# Mutating a nanobody against UPF0235 protein ENN38_01150

Our target was UPF0235 protein ENN38_01150, from Actinomycetota.

The target sequence: MLDIKEHKSGIVLPIYVQIRSSRAGISEVAKDCLKIRVCSLAKEGKANRETVKILAKLFKVPKSKISILSGETARHKRILIQDVSKDYILMILEKYVFL

The starting nanobody, numbered sequentially like the target: DVQLVESGGGLVQAGGSLRVSCAASGRTFSDLIMGWFRQAPGKEREFVAAIGAYSGITYYADSVKGRFTISRDSAKNTVYLQMNSLKPEDTAVYYCAAGYLYSSIGFNRPGGVDYWGQGTQVTVSS

Predicted structure:
Amino acid sequence: MLDIKEHKSGIVLPIYVQIRSSRAGISEVAKDCLKIRVCSLAKEGKANRETVKILAKLFKVPKSKISILSGETARHKRILIQDVSKDYILMILEKYVFL
Amino acid sequence: DVQLVESGGGLVQAGGSLRVSCAASGRTFSDLIMGWFRQAPGKEREFVAAIGAYSGITYYADSVKGRFTISRDSAKNTVYLQMNSLKPEDTAVYYCAAGYLYSSIGFNRPGGVDYWGQGTQVTVSS
């Protein structure tokens, strides 16, 4: 089960970032995390900006509402998304998983 | 631990209708994508329909679109498949299927299913 945690200002989403990919985007909704592909060669800096961009587009929220709570220099990251519910996130991911 | 029990299968003439039901028991019915697969003799198990846990969106195989309707009654922990305009080609064992929200395989393939029912036979005579 994807372990989305409630937070006082939104939700915390566990992700895994795969760097050096030929194209950016969502790789899969895995059991414990959302897997993201990024084109960046490094696990931080540009990869973090790419990750925020992908998540903002997927969940239709401003980039300013997305921040990295932990794992800023690691592939496994915990992402805060403000002003959204767990149910909204699950609904969006469910639509993605069907096709 | 989830258990799925199908009912409502039987023999029906072509052009007829039949409703199959799947009762779910266990801890997390509300968190599961629910659906139906079918398997004709000598063929692989194929996707028929699914209904989401969180979105309530329904999905259908092309071969059944417009004829079959999946629905969900959360109060009864039950999923239904209403099958209209039945054809002999719809003859199969129909399996209730459930899965969690994950996998690059997707629920529309058997590998994306976490729990299977025992199946119920649907036979459509010409």
């Amino acid at each position: 089960m994807l372990d989305i945690k409630e937070h006082k200002s939104g939700i915390v989403l566990p992700i895994y970032v795969q760097i050096r990919s030929s194209r950016a985007g969502i790789s899969e909704v895995a059991k414990d995390c959302l897997k993201i592909r990024v084109c960046s060669l490094a696990k931080e800096g540009k990869a973090n900006r790419e990750t925020v961009k992908i998540l903002a587009k997927l969940f239709k929220v401003p980039k300013s509402k997305i921040s990295i709570l932990s794992g800023e220099t690691a592939r496994h990251k915990r992402i805060l998304i403000q002003d959204v519910s767990k149910d909204y996130i699950l609904m969006i991911l469910e639509k993605y998983v069907f096709l | 631990d989830v258990q799925l029990v199908e009912s409502g299968g039987g023999l029906v003439q072509a052009g007829g209708s039949l409703r199959v039901s799947c009762a779910a028991s266990g801890r997390t019915f509300s968190d599961l994508i629910m659906g139906w697969f079918r398997q004709a003799p000598g063929k692989e198990r194929e996707f028929v329909a699914a209904i989401g846990a969180y979105s309530g969106i329904t999905y259908y195989a092309d071969s059944v679109k417009g004829r079959f309707t999946i629905s969900r009654d959360s109060a009864k922990n039950t999923v239904y498949l209403q099958m209209n305009s039945l054809k002999p080609e719809d003859t199969a064992v129909y399996y209730c299927a459930a899965g969690y929200l994950y996998s690059s395989i997707g629920f529309n393939r058997p590998g994306g299913v976490d729990y299977w029912g025992q199946g119920t036979q649907v036979t459509v005579s010409s």

Every structure and every effect on binding here was a computer's prediction, with nothing measured.

## A53M

Predicted binding by the A53M variant trailed far behind that of the starting design. In the nanobody's CDR2, A53 had made a backbone hydrogen bond to the target's E94. With methionine, the complex could no longer be modelled reliably. That bond needed no particular side chain, so perhaps the longer one simply kept the loop from getting close enough.

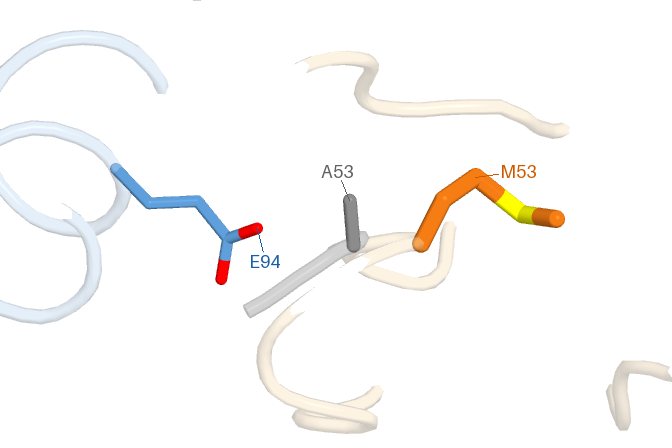
A53M beside the target's E94, with the old side chain gray, the new one orange and target residues blue. Only one of the repeated predictions is pictured each time, with dashes for its possible hydrogen bonds; the discussion ignores those that don't recur across predictions.

## I57S + Y59I + Y102T

When we introduced I57S + Y59I + Y102T, we saw tighter predicted binding. In CDR2, S57 rested on the target's F98, whereas I57 had lain against K95. I59 kept the tyrosine's contact with F98, though the nanobody's A50 lost its own.

In CDR3, Y102 had leaned on the target's A30 and K31, while T102 hydrogen-bonded to the backbone of V29, in a strand. The nanobody's S103 also bonded to that backbone, its S104 bonded to the target's E28, and its D114 formed a salt bridge with K31. We could not yet divide the credit, and all three mutations entered the running best.

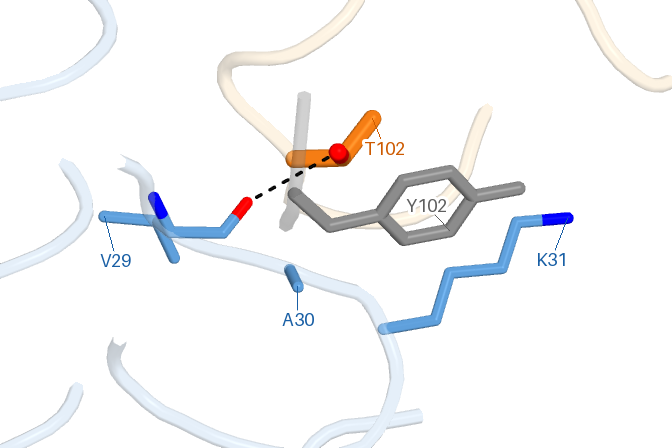
Y102T with the target's V29, A30 and K31.

## D31T

Next we assessed D31T, whose computed binding was stronger than that of the running best. This CDR1 position touched the target's M1 both before and after, and the nanobody's L101 lost contact with the target's V29. Those contacts did not explain the gain, although an uncharged threonine might suit a greasy methionine better than aspartate does. We carried T31 forward.

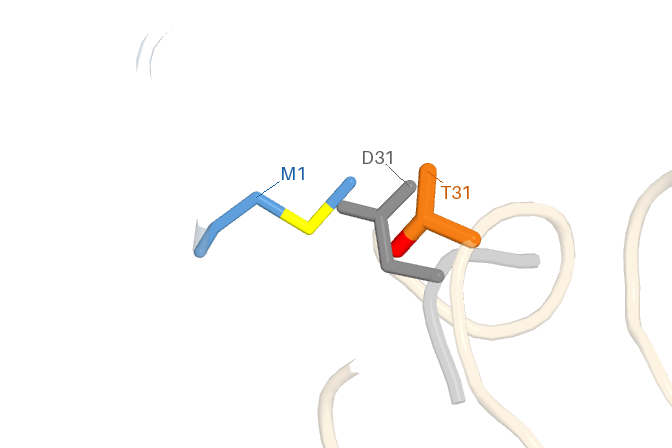
D31T beside the target's M1.

## T31Y

Predicted binding by T31Y fell below that of the running best. The tyrosine kept threonine's contact with the target's M1 and also reached K86 and L90. So touching more of the target did not guarantee a better design. Perhaps a compact side chain fitted this spot more comfortably, and T31 stayed.

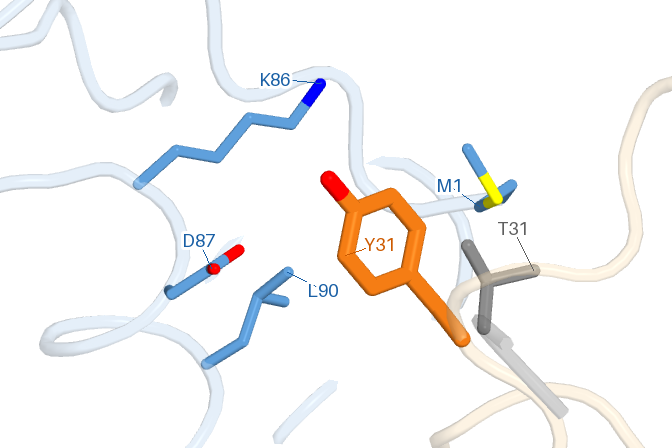
T31Y with the target's M1, K86, D87 and L90.

## T31P + Y54R + S103R

With T31P + Y54R + S103R, we saw much looser predicted binding, and no dependable arrangement of the complex. Consider what was replaced. T31 had touched the target's M1. Y54, in CDR2, had lain across the helical residues D87, L90, M91 and E94, with a backbone hydrogen bond to E94. S103 had bonded to the backbone of the target's V29. Proline's rigidity or either arginine's bulk and charge could have been responsible.

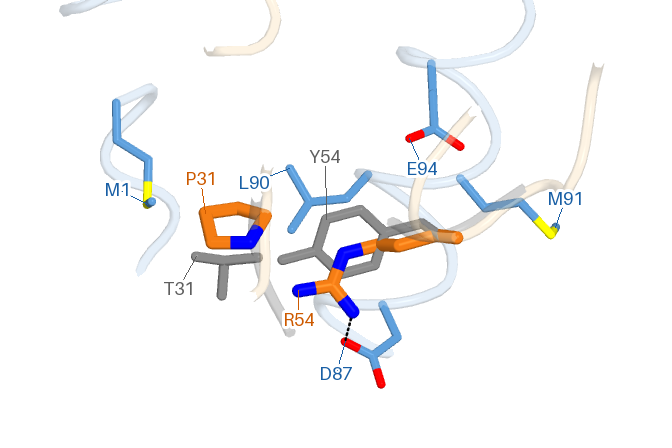
Y54R and T31P with the target's M1, D87, L90, M91 and E94.

## T102Y

Then came T102Y, a return to the original residue, and its computed binding was weaker than that of the running best. The tyrosine lay on the target's A30 and K31 and hydrogen-bonded to the backbone of M1, while the nanobody's S103 picked up V97. But threonine's bond to V29 disappeared, along with the nanobody-to-target pairings of S104 with E28, D114 with K31 and Y54 with D87. This isolated a benefit of T102, plausibly that its small size let CDR3 settle against the strand.

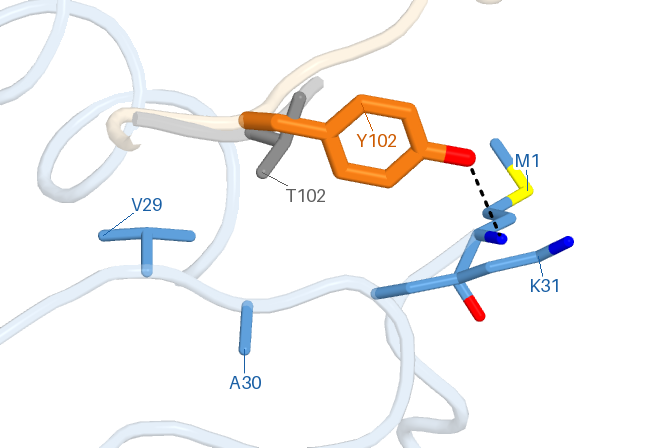
T102Y with the target's M1, V29, A30 and K31.

## Y54L + I59Y + Y100K

Predicted binding by Y54L + I59Y + Y100K lagged far behind that of the running best, and the nanobody's placement became uncertain. Y54 had covered the target's helix, I59 had touched its F98, and Y100, in CDR3, had rested on its M1. Leucine offered less surface than a ring, and lysine brought charge to a nonpolar contact, but we could not single out a cause.

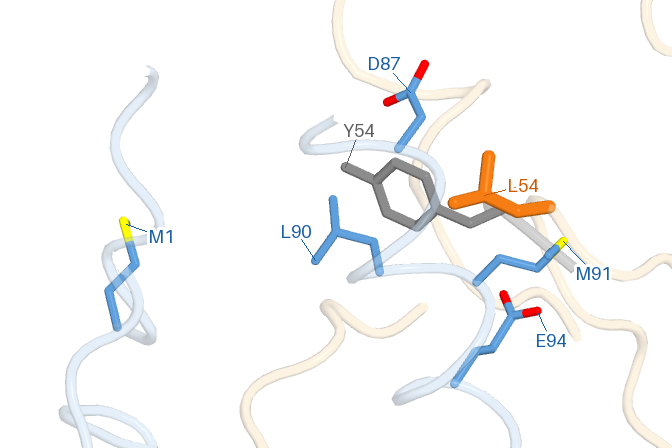
Y54L with the target's M1, D87, L90, M91 and E94.

## S57I + I59Y + T102Y

When we restored three original residues with S57I + I59Y + T102Y, predicted binding became much looser. Position 57 moved from the target's F98 back to K95, Y59 stayed on F98, and the nanobody's A50 regained it. Y102 returned to the target's A30 and K31, and the polar links from T102, S104 and D114 were lost, as was Y54's contact with D87. The drop exceeded that for T102Y alone, suggesting that S57, I59 or both also helped.

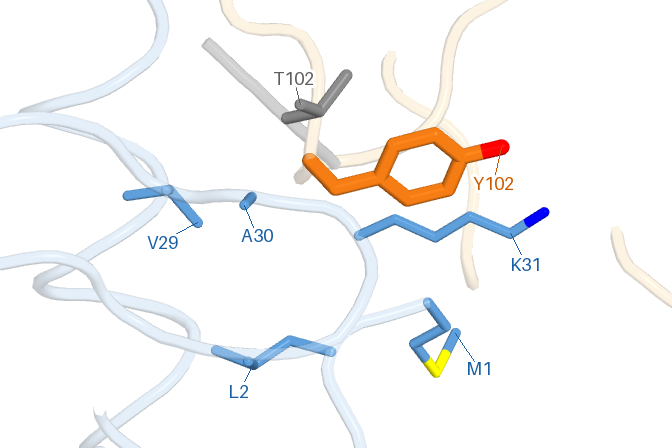
T102Y with the target's M1, L2, V29, A30 and K31.

## Y54T + T58F + S103G

We next assessed Y54T + T58F + S103G, whose computed binding was far weaker than that of the running best. No trustworthy model of the complex emerged. The mutations removed Y54's ring from the target's helix, enlarged a CDR2 residue that had only grazed the target's F98, and stripped S103 of its hydroxyl beside V29. Every replacement of Y54 had fared badly, but always in company, so its importance remained an inference.

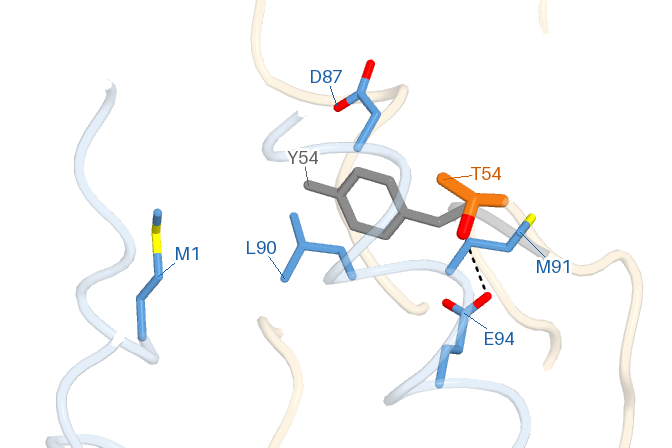
Y54T with the target's M1, D87, L90, M91 and E94.

## T102G

Predicted binding by T102G trailed that of the running best. Glycine made a backbone-to-backbone hydrogen bond with the target's K31, and the nanobody's L101 gained contact with V29. However, the bonds from positions 102 and 103 to the V29 backbone vanished, and Y54 left the target's D87. Smallness alone was evidently not enough. Threonine probably offered a useful combination of modest size, a hydroxyl and a less flexible backbone.

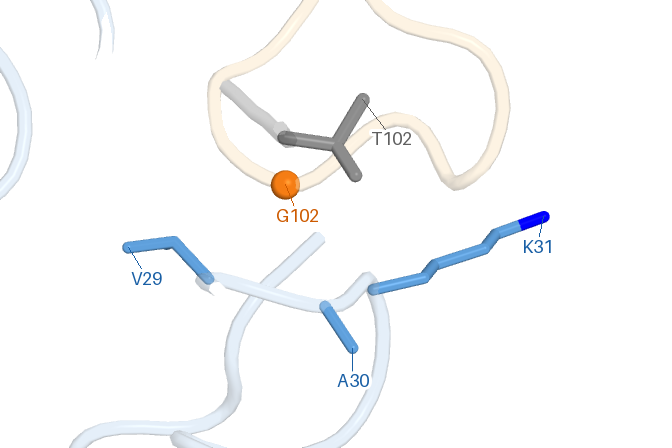
T102G with the target's V29, A30 and K31.

## D114G

On introducing D114G in CDR3, we saw looser predicted binding. Aspartate had paired with the target's positively charged K31, whereas glycine made no lasting contact. The nanobody's T102 also lost K31 and its Y54 lost D87, although its S104 now pressed against E28. The simplest reading was that the salt bridge helped anchor the loop.

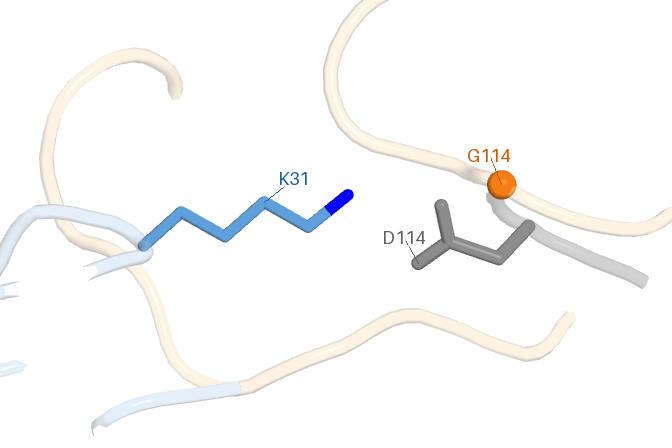
D114G beside the target's K31.

## L101F

We turned to L101F, where computed binding was weaker than that of the running best. This CDR3 leucine had nestled against L93, E94 and V97 on the target's helix. Phenylalanine kept those neighbours and added V29 and L90, but T102 lost its bond to the target's V29 and Y54 slipped off D87. The larger ring may have nudged the surrounding loops out of position.

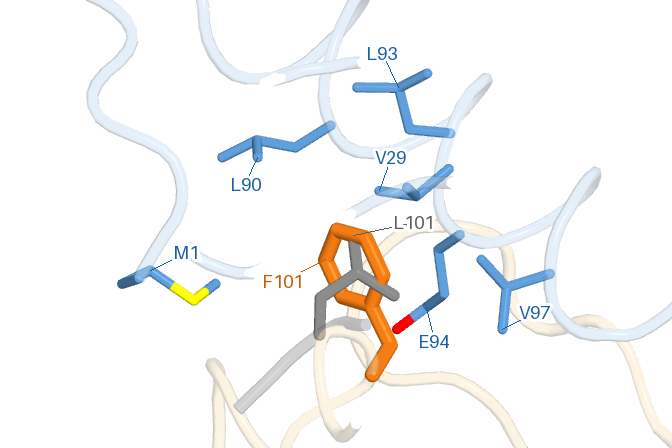
L101F with the target's M1, V29, L90, L93, E94 and V97.

## S103V

Predicted binding by S103V fell far short of the running best. Serine had bonded to the backbone of the target's V29 through both its own backbone and its side chain, while valine merely brushed that residue. The nanobody's S104 gained packing against E28, but its D114 lost K31 and its Y54 lost D87. A branched side chain without a hydroxyl seemed poorly suited to approaching the strand's polar backbone.

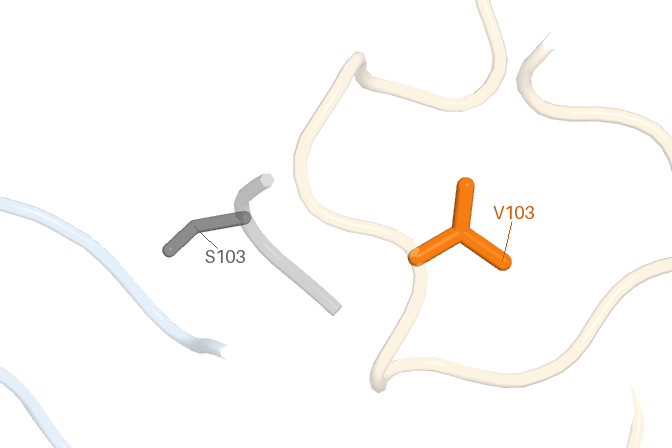
S103V, with the old nanobody laid onto the new pose and no target residue near enough to draw.

## G99R

When we introduced G99R, we saw much tighter predicted binding. Yet neither glycine nor arginine at this CDR3 position made steady contact with the target. The difference appeared further along the loop, where the nanobody's F107 now packed against the target's V97 and F98. Arginine may have favored a loop shape that delivered the ring to this hydrophobic patch, though the contacts did not show how. R99 joined the running best.

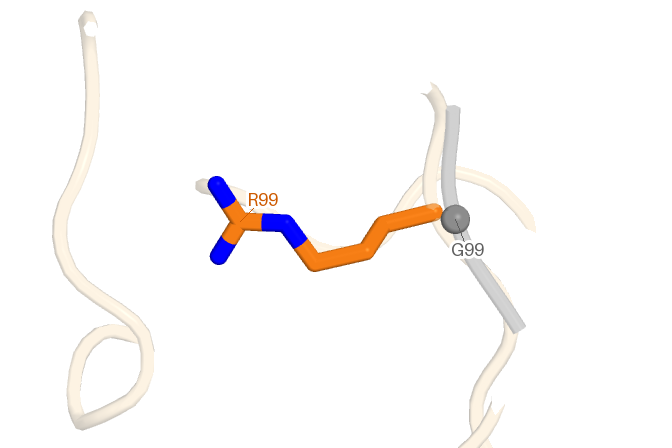
G99R, with no target residue near enough to draw.

## G111D

Next we assessed G111D, and its computed binding was on par with that of the running best. This CDR3 position had no persistent target contact with either residue. The added charge apparently had little to gain or disturb there, and we kept G111.

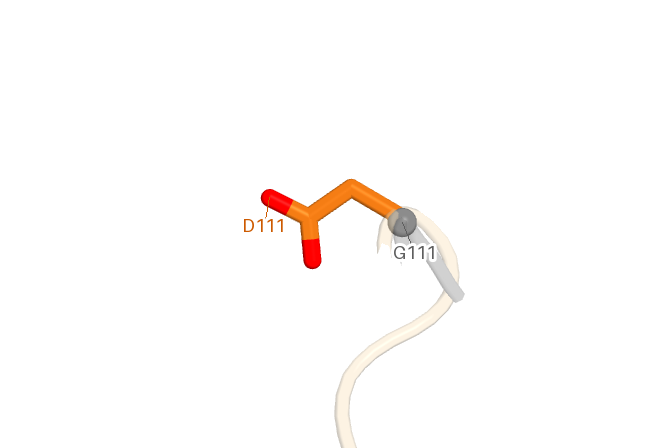
G111D, with no target residue near enough to draw.

## G52S

Predicted binding by G52S trailed the running best by a wide margin. G52, in CDR2, had only skimmed the target's E94 and F98, yet with serine no convincing docked structure remained. A light contact can hide a strict requirement: there may have been no room for a side chain, or the loop may have needed a backbone shape that glycine adopts easily.

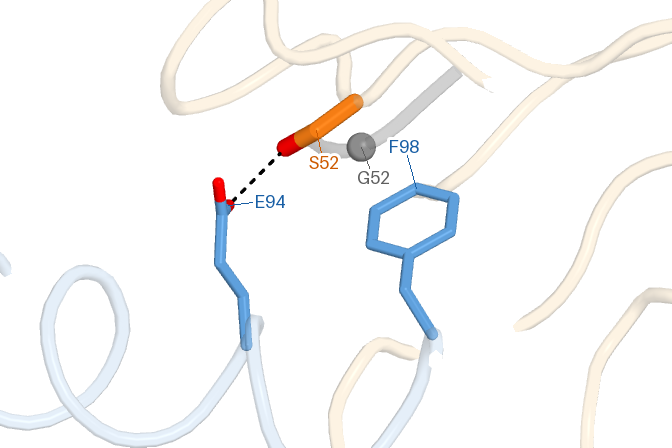
G52S with the target's E94 and F98.

## D114E

With D114E, we saw much looser predicted binding. Glutamate kept the negative charge but failed to hold the salt bridge to the target's K31. The nanobody's T102 and S103 lost side-chain bonds to the V29 backbone, and Y54 lost D87, while S104 gained packing on E28. Taken with D114G, this suggested that the position needed both aspartate's charge and its exact reach.

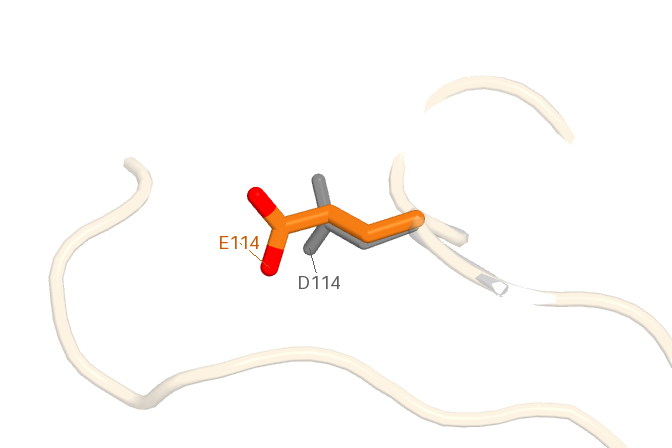
D114E, with the old nanobody laid onto the new pose and no target residue near enough to draw.

## S55W

We then assessed S55W, whose computed binding was far weaker than that of the running best. In CDR2, S55 had hydrogen-bonded to the target's E94 through both backbone and side chain, and had touched K95. With tryptophan, the complex could not be placed with any certainty. Trading a small hydroxyl for a large ring probably cost hydrogen bonding and crowded the helix.

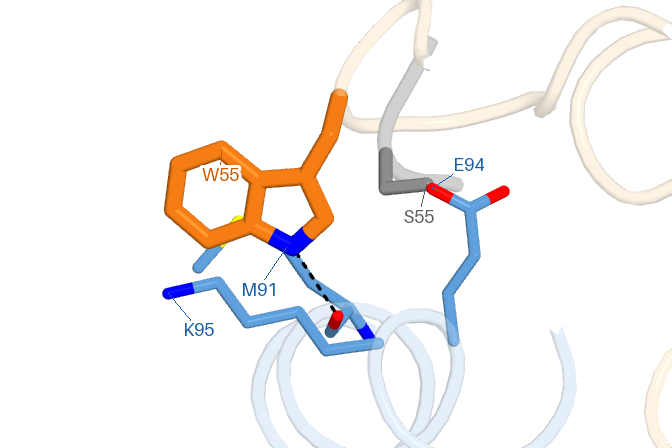
S55W with the target's M91, E94 and K95.

## T58Y

Predicted binding by T58Y resembled that of the running best. Like threonine, tyrosine made only glancing contact with the target's F98, and the nanobody's S55 gained some packing against E94. This CDR2 position seemed to have room for a ring without profiting from it, so T58 stayed.

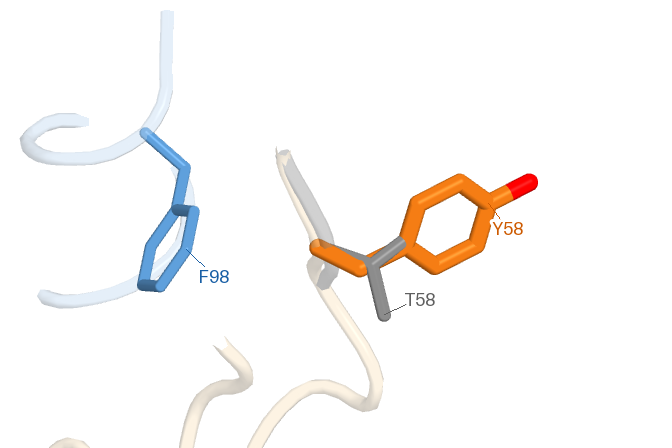
T58Y beside the target's F98.

## The best design and what this target wanted

The best design carried D31T + I57S + Y59I + G99R + Y102T. Its predicted binding was far better than at the start, and its interface was modelled with confidence.

Its sequence: DVQLVESGGGLVQAGGSLRVSCAASGRTFSTLIMGWFRQAPGKEREFVAAIGAYSGSTIYADSVKGRFTISRDSAKNTVYLQMNSLKPEDTAVYYCAARYLTSSIGFNRPGGVDYWGQGTQVTVSS

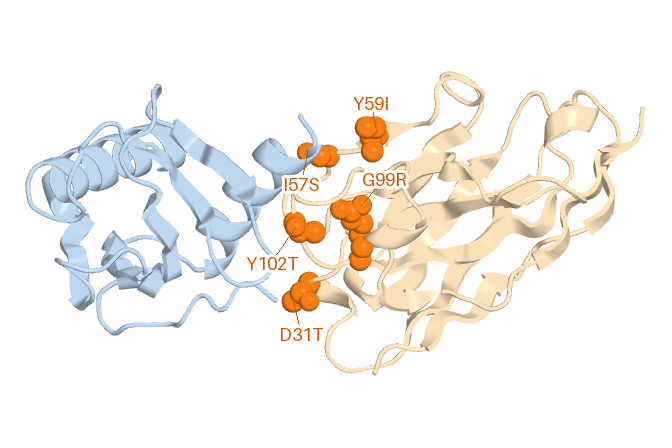
The final complex, with the target pale blue, the nanobody pale orange and side chains differing from the start as orange spheres.

So what did the predictions favor? On the target's helix, they favored small CDR2 residues around E94: G52, with A53 and S55 supplying hydrogen bonds. Beside them, the nanobody's Y54 spread over D87, L90, M91 and E94, and its L101 fitted against L93, E94 and V97. The target's F98 was surrounded by the nanobody's I33, S57, I59 and F107, mostly hydrophobic side chains. F107 also covered V97, arriving when arginine replaced G99.

Along the target's strand, the predictions favored small hydroxyl-bearing residues: T102 and S103 for the backbone of V29, and S104 for E28. The target's K31 was best matched by aspartate at nanobody position 114. Near the target's M1, where the nanobody's Y100 rested, threonine was preferred at CDR1 position 31.

The changes to avoid in the nanobody were added bulk at 52, 53 and 55, aromatic rings at 31, 101 and 102, loss of the hydroxyl at 102 or 103, and even a conservative replacement of D114. Positions 58 and 111 tolerated the substitutions tried. Overall, the predictions favored side chains sized to let CDR2 sit close against the helix while CDR3 held the strand.